The target was a WGR domain-containing protein from Planctomycetia.

Target sequence: MDDRLVVVFEAHHPDRDHHRWYEMAVGRDLFDHWMMTIRYGRIGQPGQQRRYTAVDPDALRAIIRAHLLRRLSAPRRIGCAYRLASCMCATELDLSWLPEDVIERFERSPLSGPER

Starting binder sequence: PAEELMRRLREELRDDLDKVTISAELKDGREFVEIDAPERGFKAEVSPRASQEVIDRRVRYAKIFLRRR

The predicted pose of the binder on its target:
């Protein structure tokens, strides 16, 4: 397992061609700064990536919280909900990077994650 | 150490043992316990030397992914 915390969400639009994914990873960059990377897109496409770094971990926690809250608003914005698909946490990472009060609000993805 | 943590984790997750595997791993001479629920998409490493708070949080997050509802 990498030295990272990774959480993955999936959103299934009523149309079968609208299958989105969203990955958030937390870890250290090469300069030992905290880094959060998001990767997202439609299934079968390369997607997009954004990186956020901070020396102050509280600044990064606020960014993470805001991004997770935006995923919770998806039903009103895009017509489908993001659901928790997976989470992987290495020994060195603290799950408190993912705010528990926000994470508990997501529904779980159906068994077996993305389509084949 | 690792054996005691595994026993504790199995007790904490006793209602979900059909979905989760709790096992000891060795990396670089150090023992870790792994909570692995691949059908529920959860995997976490727990050090036997971790604080009570860290262990408890891992259990709480495991339960979020293991919930039946």
């Amino acid at each position: 397992m990498d030295d990272r915390l990774v959480v993955v969400f999936e959103a299934h639009h009523p149309d079968r061609d609208h299958h989105r994914w969203y990955e958030m990873a937390v870890g250290r960059d090469l300069f030992d700064h905290w880094m959060m990377t998001i990767r997202y897109g439609r299934i079968g496409q390369p997607g997009q990536q954004r990186r956020y770094t901070a020396v102050d971990p509280d600044a990064l926690r606020a960014i993470i919280r805001a991004h997770l809250l935006r995923r919770l608003s998806a039903p009103r914005r895009i017509g489908c909900a993001y659901r928790l698909a997976s989470c992987m946490c290495a020994t060195e990472l603290d799950l408190s990077w993912l705010p528990e009060d926000v994470i508990e609000r997501f529904e779980r993805s159906p068994l077996s994650g993305p389509e084949r | 150490p690792a054996e005691e943590l595994m026993r504790r984790l199995r007790e904490e997750l006793r209602d979900d043992l059909d979905k989760v595997t709790i096992s000891a791993e060795l990396k670089d001479g150090r023992e870790f316990v792994e909570i692995d629920a691949p059908e529920r998409g959860f995997k976490a490493e727990v050090s036997p030397r971790a604080s009570q708070e860290v262990i408890d949080r891992r259990v709480r997050y495991a339960k979020i992914f293991l919930r039946r509802r």

All structures and effects on binding described here were computed predictions, not measurements.

In silico, the affinity of the R60->Q + I64->T candidate fell far below that of the working design, initially the starting binder. In the binder's second helix, R60 had formed a salt bridge with target E100, and I64 had rested against target I103 and E104. The candidate could not be placed reliably. Loss of charge pairing, of nonpolar surface, or of both may have been responsible.

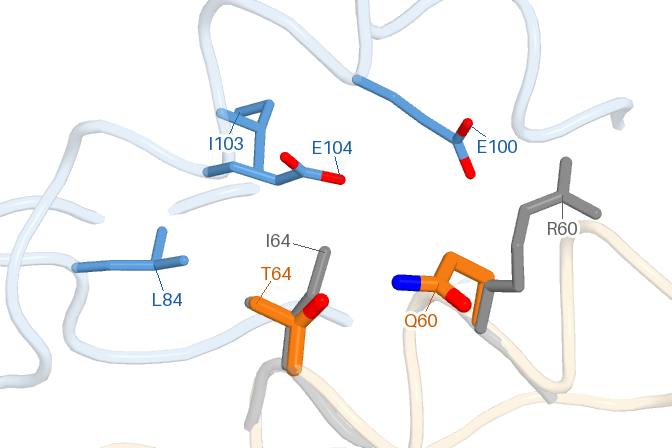
R60->Q + I64->T (old side chains gray, new orange) with target L84, E100, I103 and E104 (blue). Here and below, any dashes link polar atoms that lie close in one sampled model; the text follows the consensus of the predictions, so the two can differ.

For E39->G + Y61->F, the predicted consequence was weaker binding. Binder loop residue E39 had only grazed target S112, whereas helix residue Y61 had hydrogen-bonded to the backbone of target L95, L98 and E100. Phenylalanine kept most of the packing but lacked the hydroxyl for these bonds, and the binder shifted. The missing hydroxyl was a plausible cause, although neither substitution was tested alone.

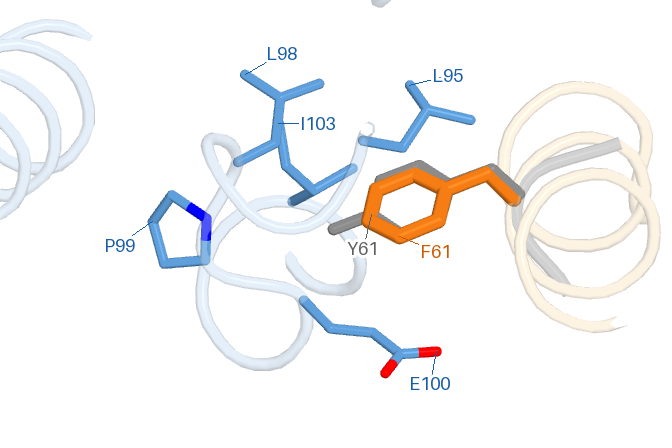
Y61->F with target L95, L98, P99, E100 and I103.

With A44->K + E45->K in place, the binder was predicted to fall far short of the working design. Both positions lay in its third strand, where A44 had made slight contact and E45 had paired with the backbone of target C89 and hydrogen-bonded to target T91. No dependable binding mode emerged, perhaps because adjacent lysines disturbed this strand pairing.

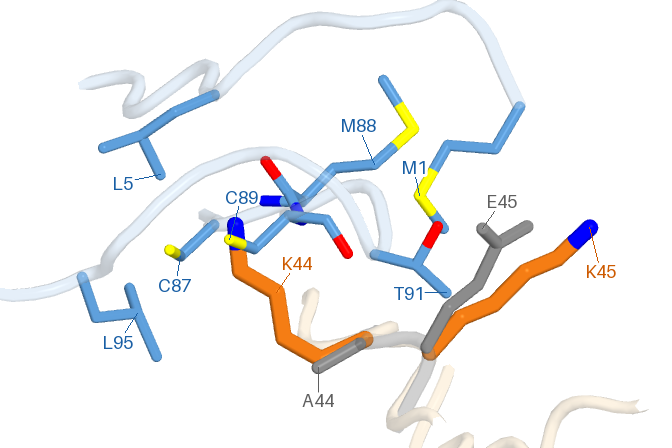
A44->K + E45->K overlaid on the earlier pose, with target M1, C87, C89, T91 and L95.

E45->Y + L66->Y versus the working design gave much weaker modelled binding and an uncertain placement. An aromatic ring replaced the binder carboxylate beside target A90 and T91, while binder helix residue L66 had made no stable contact. Disruption around position 45 seemed likely, but an effect of Y66 could not be excluded.

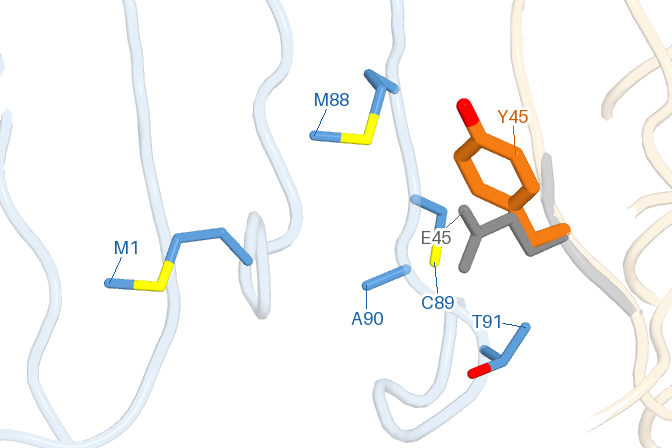
E45->Y with target M1, M88, C89, A90 and T91.

The computed affinity of the K43->V candidate declined relative to the working design. Valine preserved the binder strand's backbone bonds to target C87 and C89 but lay against target M88 instead of M1. The binder shifted and its E45 lost packing against target M1 and T91, suggesting that the longer lysine helped seat the strand.

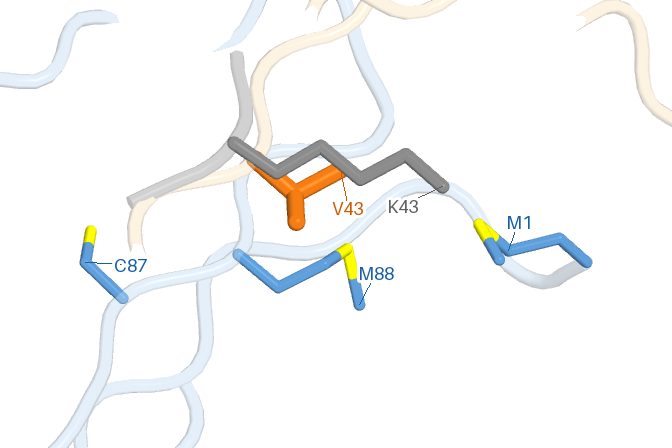
K43->V with target M1, C87 and M88.

For P48->L, the prediction was that binding held. Neither residue at this binder loop position engaged the target consistently, and the substitution was not carried forward.

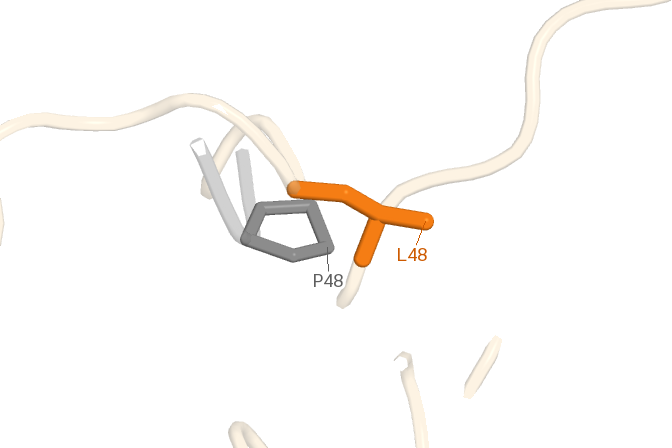
P48->L, with no target residue near enough to be drawn.

Carrying R40->G + Y61->W, the binder was expected to underperform the working design by a wide margin. Its loop lost a backbone hydrogen bond to target R108, and the pose moved. Tryptophan still lay against target L95, L98, E100 and I103 but made none of tyrosine's hydrogen bonds, hinting that aromatic bulk was insufficient. Added flexibility from glycine may also have contributed.

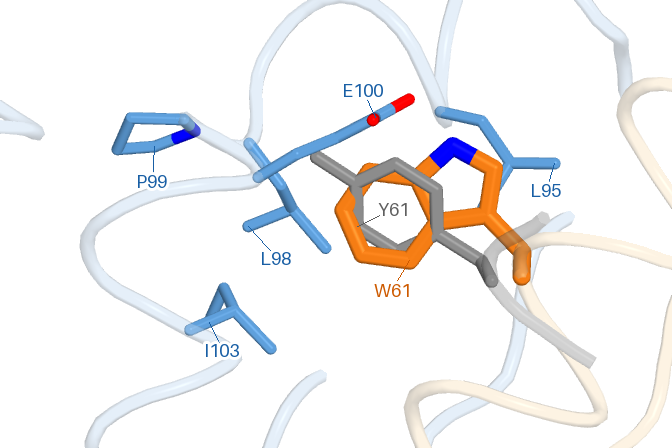
Y61->W with target L95, L98, P99, E100 and I103.

F65->R, compared with the working design, gave far weaker predicted binding. Binder helix residue F65 had nestled against target L84, S86, C87 and R108, whereas the candidate had no well-defined placement. A positive charge was probably ill suited to a partly nonpolar patch bordered by another arginine.

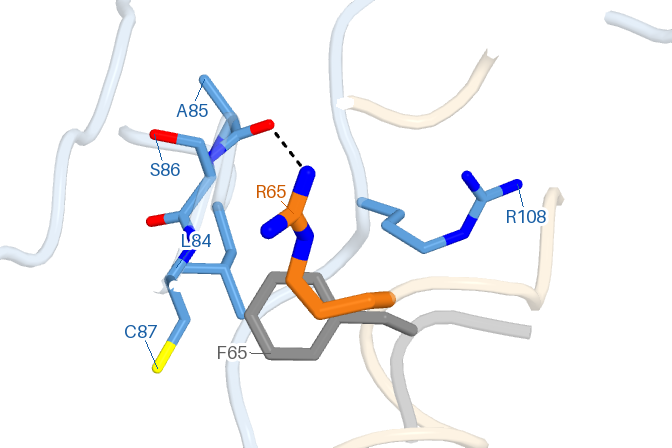
F65->R with target L84, A85, S86, C87 and R108.

In silico, Y61->M + F65->A lowered affinity relative to the working design. Methionine retained contact with target L95 and I103 without tyrosine's hydrogen bonds. Alanine gave up the phenyl ring's packing, although its backbone bonded to target R108. Smaller nonpolar residues thus appeared to permit docking of the helix while fitting the surface less completely.

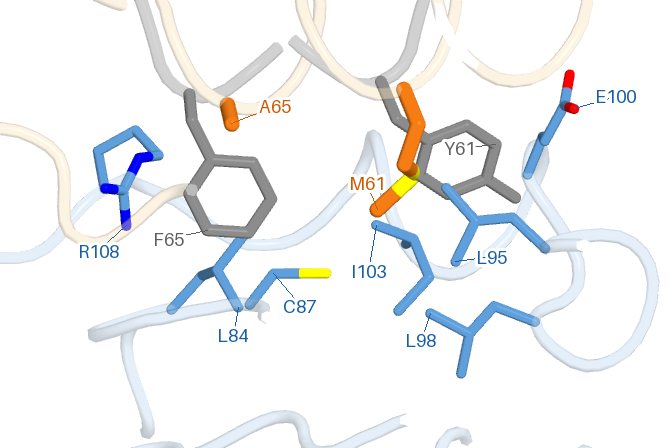
Y61->M + F65->A with target L84, C87, L95, I103 and R108.

The predicted consequence of R40->A was improved binding, and this candidate became the working design. The binder loop lost its backbone hydrogen bond from position 40 to target R108, and alanine merely brushed target A85. These contacts did not explain the gain, though removing a positive charge near target R108 may have helped.

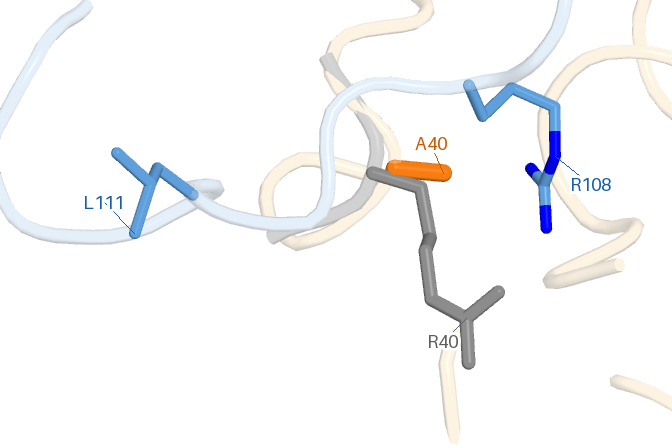
R40->A with target R108 and L111.

With F65->N + L66->Y added, the binder fared far worse in the prediction than the new working design and could not be positioned with confidence. Binder F65 had covered target L84, S86 and C87, while L66 had scarcely reached target R108. Placing a small polar amide against that patch was the likelier cause, although the two effects were not separated.

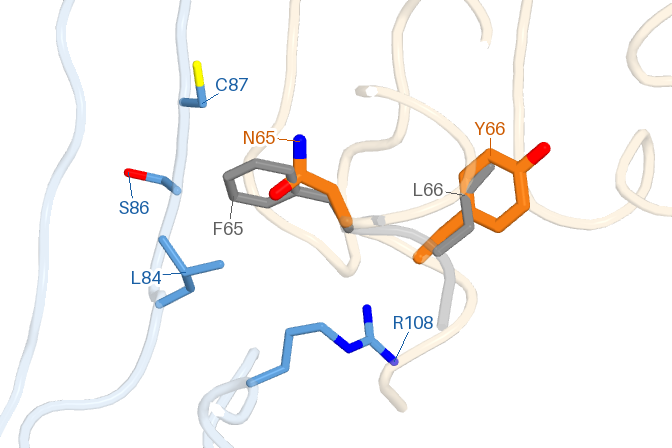
F65->N + L66->Y overlaid on the earlier pose, with target L84, S86, C87 and R108.

R69->Q and the working design were about equivalent in computed binding. The binder's C-terminal residue lost a marginal contact with target R108, and binder R60 gained packing against target E100. The substitution was not retained from this candidate.

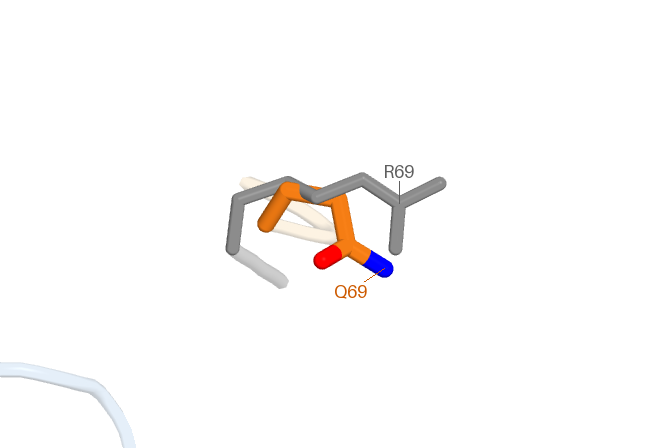
R69->Q, with no target residue within drawing range.

The modelled affinity of the F42->K + F65->G candidate dropped sharply from that of the working design, and its placement was unreliable. The two binder phenylalanines, one from the strand and one from the helix, had converged on target C87. Replacing both probably dismantled a shared hydrophobic surface, and glycine may also have destabilized the helix.

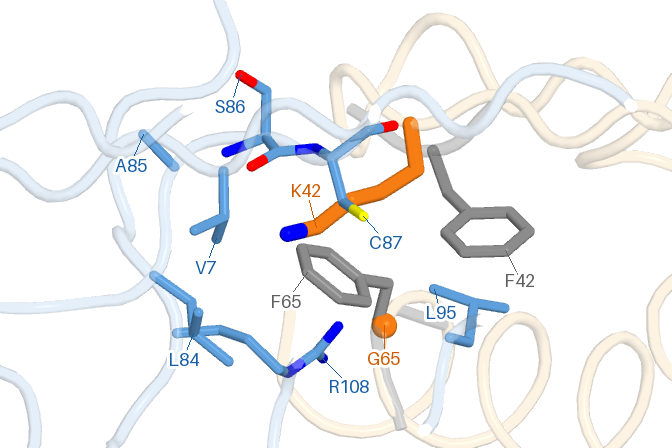
F42->K + F65->G overlaid on the earlier pose, with target L84, S86, C87, L95 and R108.

For A44->L, the computed effect was poorer binding. Alanine had lightly touched target C89, and leucine reached target L95. However, binder E45 lost a hydrogen bond to target T91, and binder F65 lost contact with target S86. The larger side chain may have gained its own contact at the expense of the surrounding fit.

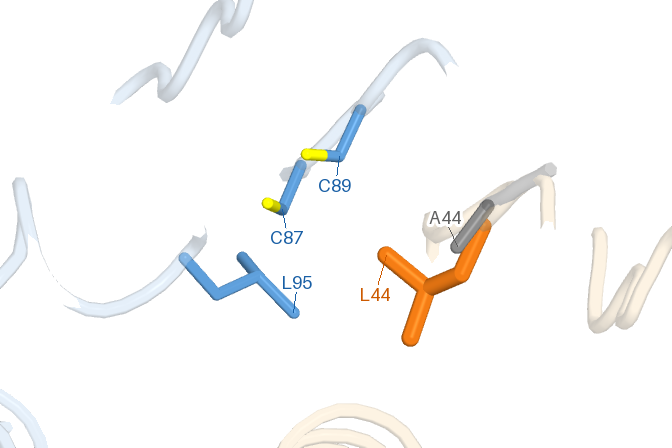
A44->L with target C87, C89 and L95.

With Y61->E in place, the binder was predicted to trail the working design badly, and no reliable complex emerged. Tyrosine had combined hydrogen bonds to the target backbone with packing against target L95, E100 and I103. Glutamate removed the ring and presumably brought an unfavorable negative charge to this nonpolar and acidic site.

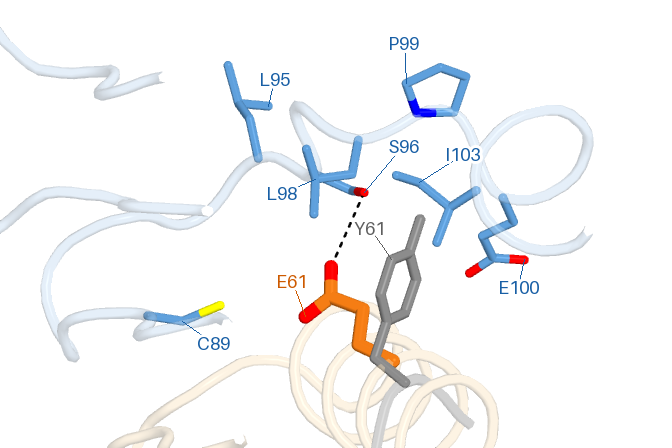
Y61->E with target L95, L98, E100 and I103.

K19->L + R69->Q versus the working design gave stronger predicted binding, and both were carried forward alongside R40->A. Binder loop position 19, previously without stable contact, now skimmed target L111, and Q69 settled against target E107. Binder E39 also gained backbone pairing with target S112 and contact with G113. Because R69->Q alone had been neutral, the gain probably came from the nonpolar leucine or from the combination.

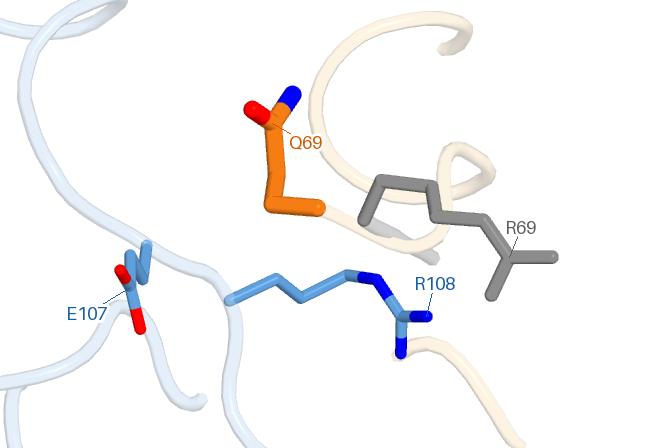
R69->Q with target E107 and R108.

In silico, the R67->I candidate lost affinity relative to the updated working design. Near the binder's C-terminus, a backbone hydrogen bond to target R108 gave way to a glancing contact, and binder E39 lost its bonds to target S112. New packing of binder D16, L19 and V20 against target L111 apparently did not compensate.

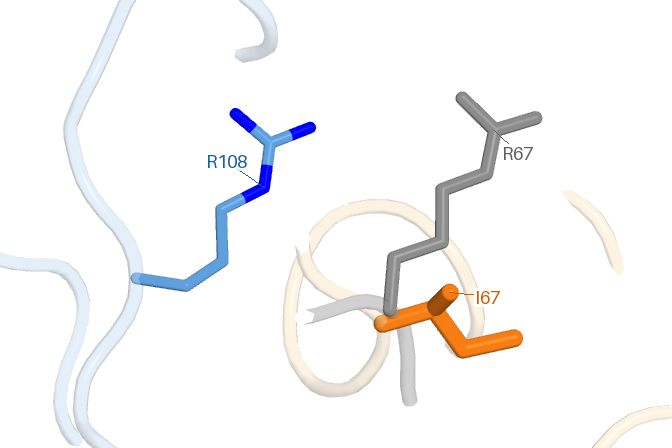
R67->I with target R108.

For E39->R + V54->E, binding was predicted to worsen greatly. Arginine lay against target P110 and E115, replacing glutamate's contacts with target S112 and G113, and binder R58 lost hydrogen bonds to target A90 and T91. Binder helix position 54 made no persistent contact before or after, which pointed tentatively to position 39.

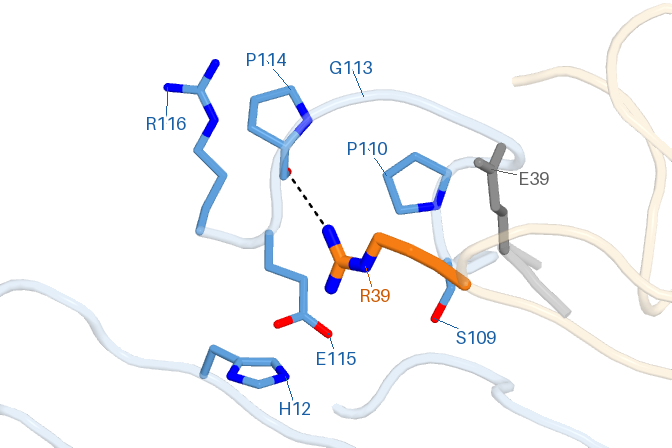
E39->R, with the old binder overlaid on the new pose, beside target P110, G113, P114 and E115.

With E39->R alone, the binder also fell far below the working design in predicted binding, so V54->E was not needed for a large loss. Arginine formed new hydrogen bonds with target L111 and P114, but binder R58 lost its bonds to the backbone of target A90, T91 and L93. Rearranged contacts with the target's tail seemed to compromise the central interface.

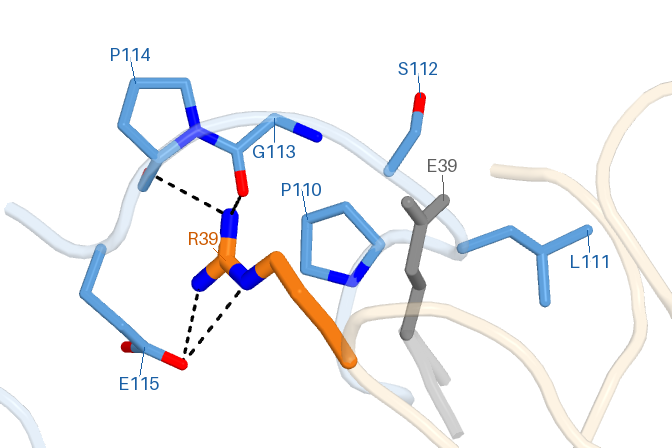
E39->R, with the old binder overlaid on the new pose, beside target P110, L111, S112, P114 and E115.

The best design overall carried K19->L + R40->A + R69->Q. It had a confidently modelled interface and was predicted to bind far better than the starting binder.

Final binder sequence: PAEELMRRLREELRDDLDLVTISAELKDGREFVEIDAPEAGFKAEVSPRASQEVIDRRVRYAKIFLRRQ

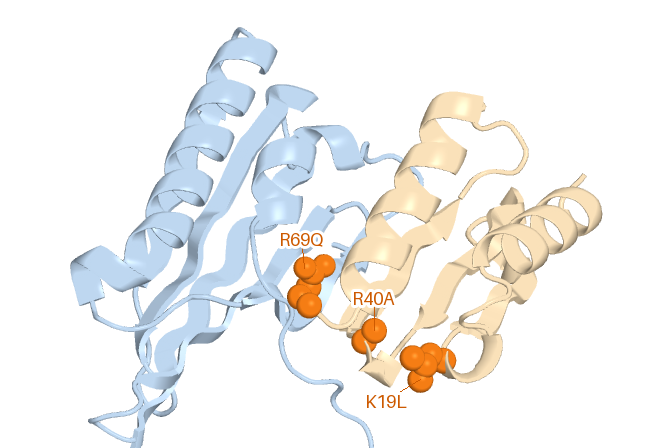
The final complex, with the target pale blue, the binder pale orange and the substituted side chains as orange spheres.

Overall, the predictions favored a binder strand that paired through G41, K43 and E45 with the backbone of target C87 and C89. Lysine was preferred to valine at 43 and alanine to leucine at 44, with F42 and E45 retained. In the binder's second helix, they favored tyrosine at 61, supplying both a ring and a hydroxyl near target L95, L98 and E100, and a hydrophobic ring at 65 against target L84, S86 and C87. Binder R57 and R60 paired with target D94 and E100, binder R58 bonded to the target backbone, and binder I64 covered target I103, although none was varied alone. At the binder's periphery, the predictions favored alanine at 40, leucine at 19 together with glutamine at 69, and retention of E39 and R67. They disfavored glutamate at 61, arginine at 39 or 65, and new contacts gained at the cost of existing hydrogen bonds.